The binder covers a helical surface of the flagellar protein FlgN from Pontibacter, where leucine and tyrosine side chains lie among charged lysine, arginine and glutamate residues.

Target sequence: MENLVEYLDESLVPLEEKTKTYLDVEHNIRLLEVELLSLQSIRPDFSPDSQDAEQSASAGNLSRKLNDKEKRLAELVEYYKALRQEVINMLPETNRLFELNLGYGPSMVGYFTIDPETHQPLPEPVLRIVH

The binder is a nanobody (VHH), and its starting sequence is: QVQLAETGGGLVQPGGARTLSCAASESISKFIFVGWYRQAPGKPRELVAEISITGHTKYGDSLKGRFTISRDNAANTVNLQMNNLAPEDTALYYCNAELLRGGIDHQYWGQGTQVTVSS

Backbone model:
Amino acid sequence: MENLVEYLDESLVPLEEKTKTYLDVEHNIRLLEVELLSLQSIRPDFSPDSQDAEQSASAGNLSRKLNDKEKRLAELVEYYKALRQEVINMLPETNRLFELNLGYGPSMVGYFTIDPETHQPLPEPVLRIVH
Amino acid sequence: QVQLAETGGGLVQPGGARTLSCAASESISKFIFVGWYRQAPGKPRELVAEISITGHTKYGDSLKGRFTISRDNAANTVNLQMNNLAPEDTALYYCNAELLRGGIDHQYWGQGTQVTVSS
């Protein structure tokens, strides 16, 4: 019938806000993952035979930094999963795209259980956000 | 630069209740952790309560049960409800917030609000 790109009424304004937050959290997770990889690549080789107090203290400080960032990453991932489910629940229908204003101009979001080209069920449903 | 502002302090009778609010210059959805700390004269600053962005809460050991932390997204505040207050709860209470993309250098502190429980 139609390309189901549709500007939504006031009842769907929370979907726009939730989707913006979801994408922002995704970006922050990616940045934190890169930061963790960088910190892990410079982790000093901690040896039990080391008698250097400065080397031992530096290794302890790095270990605490890594633990703190891993705790933060775990919290962000949990939040991201909750946001994803909220976005899915706020969509009026599955297998349709909805136009949203995400701050860059028109963007589209949809949750798909069927491949739109083959019309066959997807192995796993997919949340698509197109800019 | 994030600004945090505490309100709700003041003089309270023993056994009384009070709610502290922490307002931020940015959306509280940008903070992975927000907490309340307190410091009485001559004592170290101690954790009172902390709430994560997913709603997980943590309380100081002796404070659980009397104090409740919550997020109010509509008001853009993090609130500390304090019940059954006693003179030992007299302290300067601080809000602390940590950004989503945080580390120690992305934490912010308010100026503090005084709670005084009359003896």

Residues are numbered sequentially along each chain, not by an antibody scheme. Nothing here is measured in a lab: every structure and every outcome is a computed prediction.

At the start, the binder's CDR1 loop sets Ile32 and Phe33 against the target helix bearing Lys71, Arg72, Glu75 and Leu76. In CDR2, Ser52 and Thr54 hydrogen-bond to target Glu75, and Ile53 rests on target Tyr79. CDR3 contributes Glu98 and Leu100. Each trial is made on the best design so far and compared with it.

Trial 1 makes the substitution L100R in CDR3, where the leucine lies against target Leu76. The prediction is that L100R may render the binder less potent at binding than the starting design, which stays. The variant cannot be placed on the target with confidence. A long, charged side chain is probably a poor partner for a nonpolar leucine.

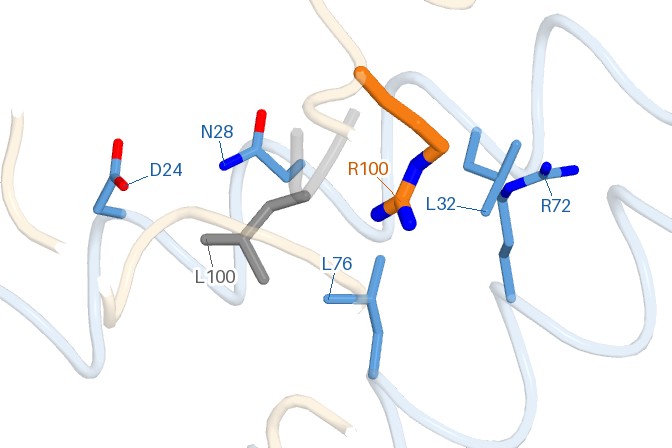
L100R is overlaid on the earlier design's pose, with the old side chain in gray, the new one in orange, and target residues including Asn28, Arg72 and Leu76 in blue. Here and below, any dashes link polar atoms that lie close in one sampled model; the text counts only contacts that most of the models share.

Trial 2 combines I32W and I104L. Binder Ile32 nestles among target Arg72, Glu75 and Leu76, while Ile104 in CDR3 only grazes that arginine. The variant is predicted to engage the target less strongly than the best design so far and is dropped. No reliable pose emerges. Crowding by the bulky tryptophan is a reasonable guess, though neither substitution is tested alone.

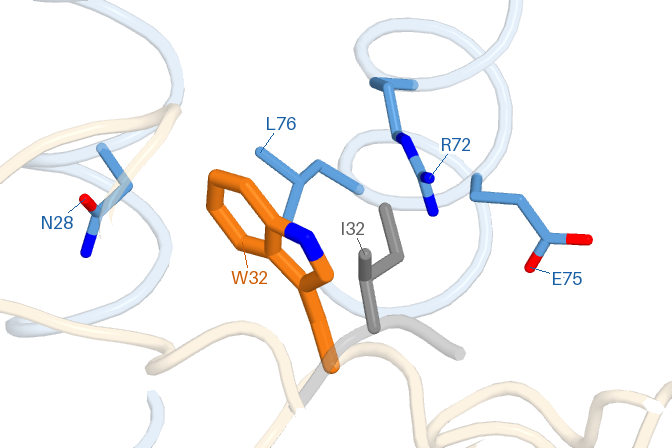
I32W is shown with target Asn28, Arg72, Glu75 and Leu76.

Trial 3 pairs E98K with R101Y in CDR3. Binder Glu98 forms a salt bridge with target Arg72, and binder Arg101 hardly reaches target Asn28. With both in place, the modelled binder plausibly binds worse, so neither is kept. Its contacts are uncertain, but the lysine would put like charges where opposite ones meet, which may account for the loss.

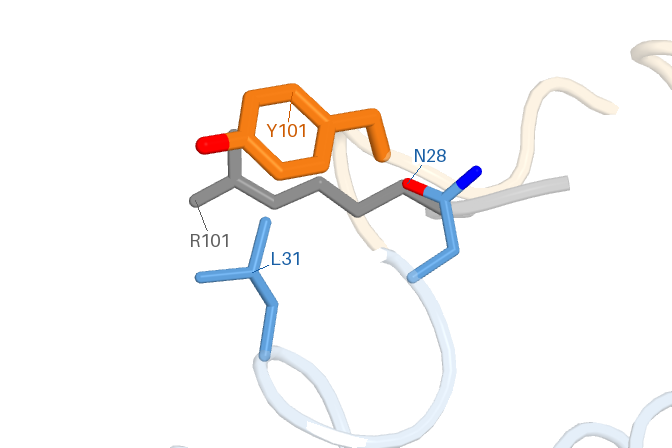
R101Y is laid onto the earlier design's pose beside target Asn28 and Leu31.

Trial 4 tries L100Y, again replacing the leucine that meets target Leu76. On this substitution, predicted binding suffers, and the leucine stays. The tyrosine has no dependable placement. Since arginine also loses here, the site may prefer a moderately sized aliphatic group to a larger one with a polar tip.

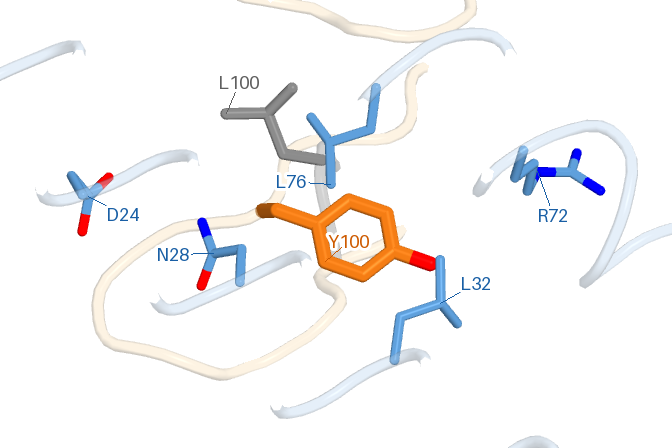
L100Y appears with target Asp24, Asn28, Leu32, Arg72 and Leu76.

Trial 5 makes I53T and L100T, at binder residues resting on target Tyr79 and Leu76 respectively. With the two threonines installed, the design is expected to prove an inferior binder and is set aside. Its pose is unresolved. Both changes trade nonpolar surface for a hydroxyl, so either could weaken hydrophobic packing.

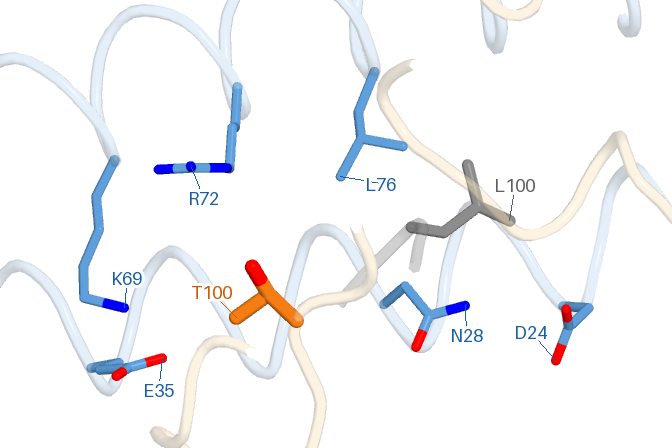
L100T is superimposed on the earlier design's pose, near target residues including Asn28, Arg72 and Leu76.

Trial 6 combines H56S in CDR2 with G102D in CDR3. The histidine brushes target Glu75 and Glu78, and the glycine has no lasting contact. The pair may render the binder more potent in predicted binding, and this becomes the best design so far.

Binder Ser56 only skims target Glu75, while binder Asp102 hydrogen-bonds to target His27 and makes a backbone hydrogen bond with target Asn28. That asparagine also gains packing from binder Leu100 and a backbone hydrogen bond with binder Gly103. At target Arg72, binder Asp105 gains packing, and binder Glu98 loses its packing but keeps its salt bridge. Anchoring CDR3 on a second helical stretch could explain the gain, although the two substitutions are not separated.

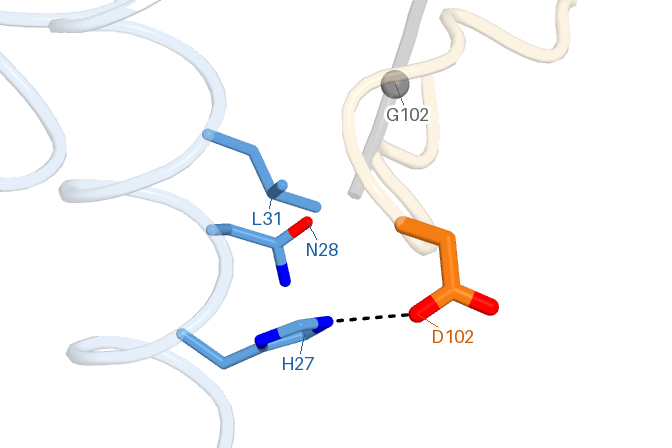
G102D is shown with target His27, Asn28 and Leu31, the earlier binder laid onto the variant's pose.

Trial 7 makes T54F in CDR2, where the threonine hydrogen-bonds to target Glu75 and sits against target Glu78 and Tyr79. The T54F variant is computed to engage the target far less strongly than the best design so far and is discarded. It yields no trustworthy pose. Phenylalanine removes the hydroxyl and adds a large ring, probably costing both the hydrogen bond and the fit.

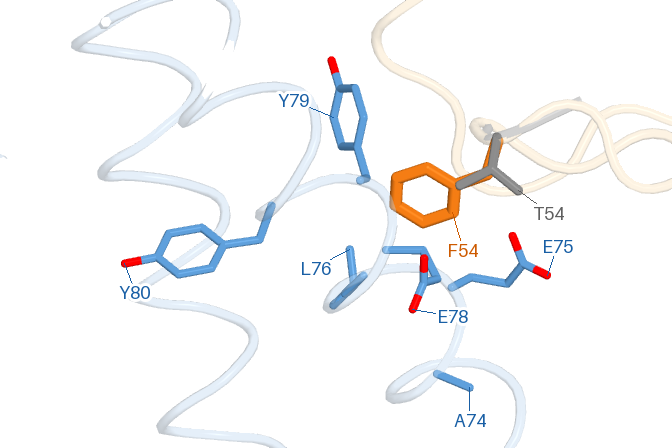
T54F is overlaid on the earlier design's pose among target residues including Glu75, Glu78 and Tyr79.

Trial 8 changes CDR1 with I32V and F33I. Binder Ile32 contacts target Arg72, Glu75 and Leu76, and binder Phe33 lies on target Lys71 and Glu75. With these in place, the binder plausibly binds far worse, by prediction, and both are dropped. The new contacts cannot be read with confidence. Both side chains stay hydrophobic but shrink, which suggests that size and shape matter at one or both positions.

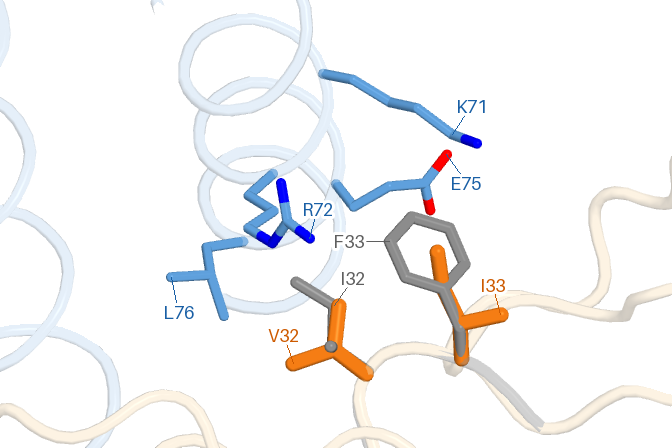
I32V and F33I are laid onto the earlier design's pose with target Lys71, Arg72, Glu75 and Leu76.

Trial 9 joins T54K and E98Q, altering the binder's hydrogen bond to target Glu75 and its salt bridge to target Arg72. As for this pair, computed binding suffers greatly, and the best design so far stands. No convincing pose is found. Lysine might seem suited to the nearby target glutamates, but it may be too long for the threonine's place, while glutamine gives up a negative charge. Either could be responsible.

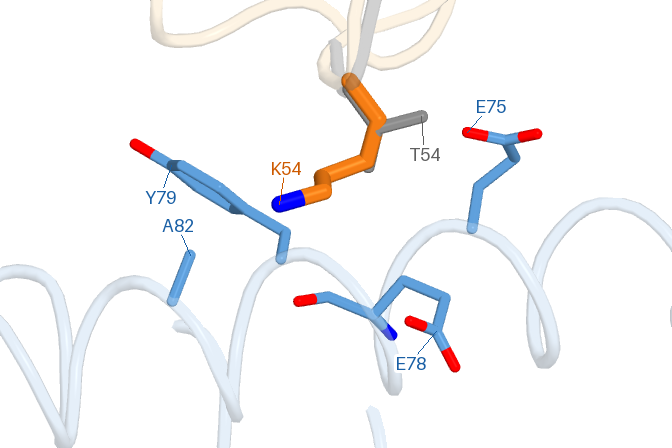
T54K is set on the earlier design's pose beside target Glu75, Glu78, Tyr79 and Ala82.

Trial 10 makes E50W and T54Y in CDR2. Binder Glu50 has a salt bridge with target Lys71, and binder Thr54 still meets target Glu75, Glu78 and Tyr79. With both aromatics installed, the design is expected to be an inferior binder and is not kept. Its placement is uncertain. The likely costs are a lost charge pair and extra bulk at position 54, in unknown proportion.

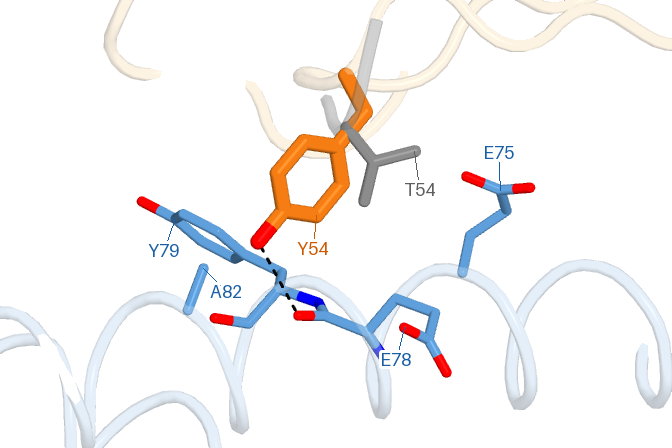
T54Y appears with target Glu75, Glu78, Tyr79 and Ala82.

Trial 11 makes D105W in CDR3, where the aspartate lies against target Arg72 and forms a salt bridge with it. In the prediction, D105W may render the binder more potent at binding, and it is carried forward. The tryptophan rests on the same arginine. CDR1 adjusts too: binder Ile32 gains target Tyr79 but loses Arg72 and Glu75, and binder Phe33 exchanges target Lys71 for Arg72. A broad indole can offer arginine both packing and cation–π attraction, which may outweigh a salt bridge.

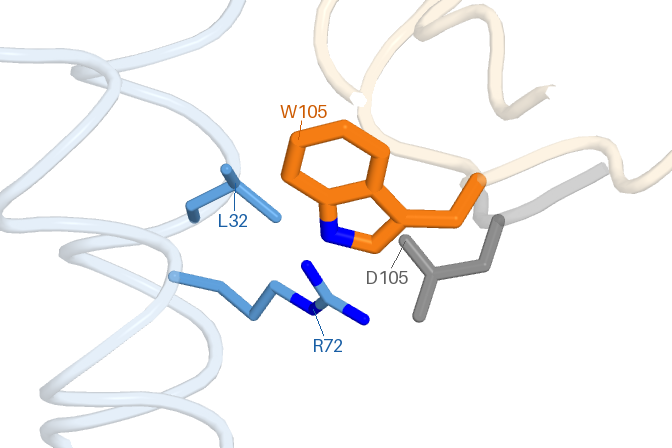
D105W is shown beside target Leu32 and Arg72.

Trial 12 makes V34M, at a CDR1 position with no persistent target contact. The V34M variant is predicted to engage the target more strongly than the best design so far and takes its place. The methionine makes no regular contact either, so the contacts do not explain the result. An indirect effect on the neighboring binder residues Ile32 and Phe33 is possible.

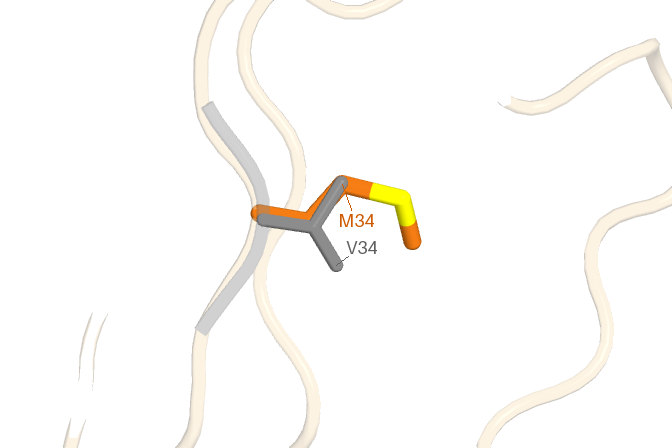
V34M is shown with no target residue near enough to draw.

Trial 13 pairs I32T with F33Y. At this stage binder Ile32 touches target Leu76 and Tyr79, and binder Phe33 touches target Arg72 and Glu75. With the pair in place, the modelled binder plausibly binds far worse, and both original residues stay. The variant has no credible pose. Each change brings a hydroxyl into a packing contact, where it may shed water without finding a partner.

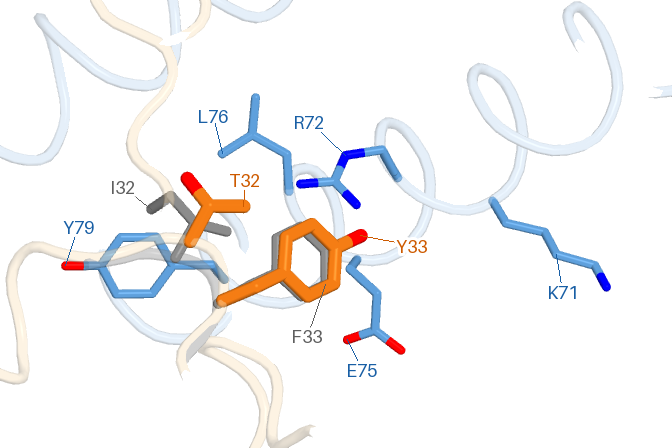
I32T and F33Y are overlaid on the earlier design's pose with target Lys71, Arg72, Glu75, Leu76 and Tyr79.

Trial 14 makes S56D in CDR2, where the serine by now hydrogen-bonds to target Glu75. On the matter of S56D, predicted binding suffers badly, and the substitution is dropped. No firm pose is available, but repulsion between the new carboxylate and the target glutamate is a likely cause.

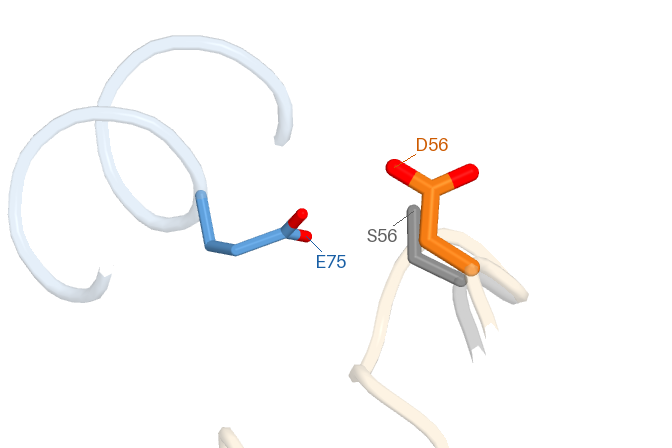
S56D is shown next to target Glu75.

Trial 15 combines S56G with H106Y. The serine is the one bonded to target Glu75, and the histidine in CDR3 has no stable target contact. With both installed, the design is expected to prove a superior binder and becomes the best design so far.

Neither new residue holds a contact with the target. Elsewhere, binder Ile32 regains target Glu75, and target Lys71 gains packing from binder Phe33 and a salt bridge from binder Glu50. Binder Asp102 loses its backbone hydrogen bond with target Asn28. Glycine may let CDR2 settle differently, though the tyrosine could also contribute. The serine's hydrogen bond appears dispensable, which supports charge as the trouble with S56D.

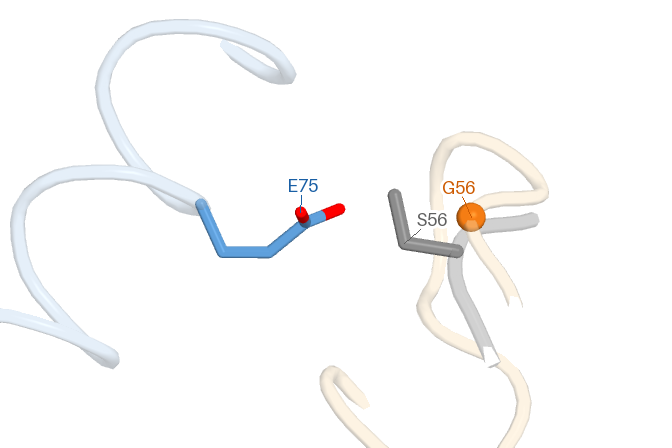
S56G appears alongside target Glu75.

Trial 16 makes Q107D in CDR3, where the glutamine has no consistent contact with the target. Q107D may leave the binder about equally potent in predicted binding, and it is not adopted. The aspartate also stays clear of the target, probably too far away for its charge to matter.

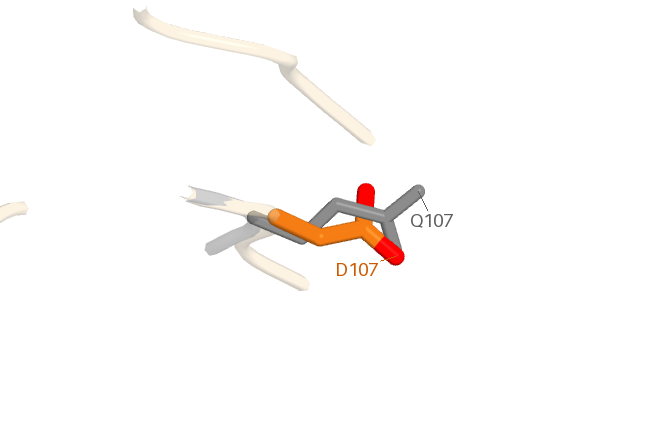
Q107D is shown with no target residue within drawing range.

The best design overall is that of trial 15, which differs from the start by V34M, H56G, G102D, D105W and H106Y. It ranks far above the start in predicted binding, and its modelled interface is moderately confident.

Final sequence: QVQLAETGGGLVQPGGARTLSCAASESISKFIFMGWYRQAPGKPRELVAEISITGGTKYGDSLKGRFTISRDNAANTVNLQMNNLAPEDTALYYCNAELLRDGIWYQYWGQGTQVTVSS

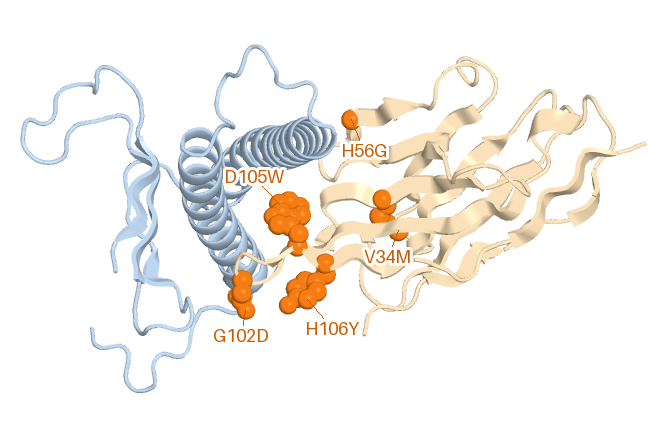
The whole final complex is shown with the target in pale blue, the binder in pale orange, and the side chains that differ from the start as orange spheres.

Against this target, the predictions favor closely fitted nonpolar side chains on the binder: Ile32 and Phe33 along the target helix from Lys71 to Tyr79, Ile53 on target Tyr79, and Leu100 between target Asn28 and Leu76. Target Glu75 is best served by the small hydroxyl side chains of binder Ser52 and Thr54. Target Lys71 and Arg72 pair with the acidic binder residues Glu50 and Glu98, and the arginine also favors a tryptophan at binder position 105. Binder Gly103 ties CDR3 to target Asn28 through a backbone hydrogen bond. In the binder, Met34 is favored without direct contact, while Gly56, Asp102 and Tyr106 are supported only as parts of paired substitutions.

The predictions argue most directly against arginine or tyrosine at binder position 100, phenylalanine at 54 and aspartate at 56. On the less specific evidence of paired substitutions, they also disfavor other large residues at 54, resizing or adding polarity at 32 and 33, threonine at 53 and 100, and removing the negative charges at 50 and 98.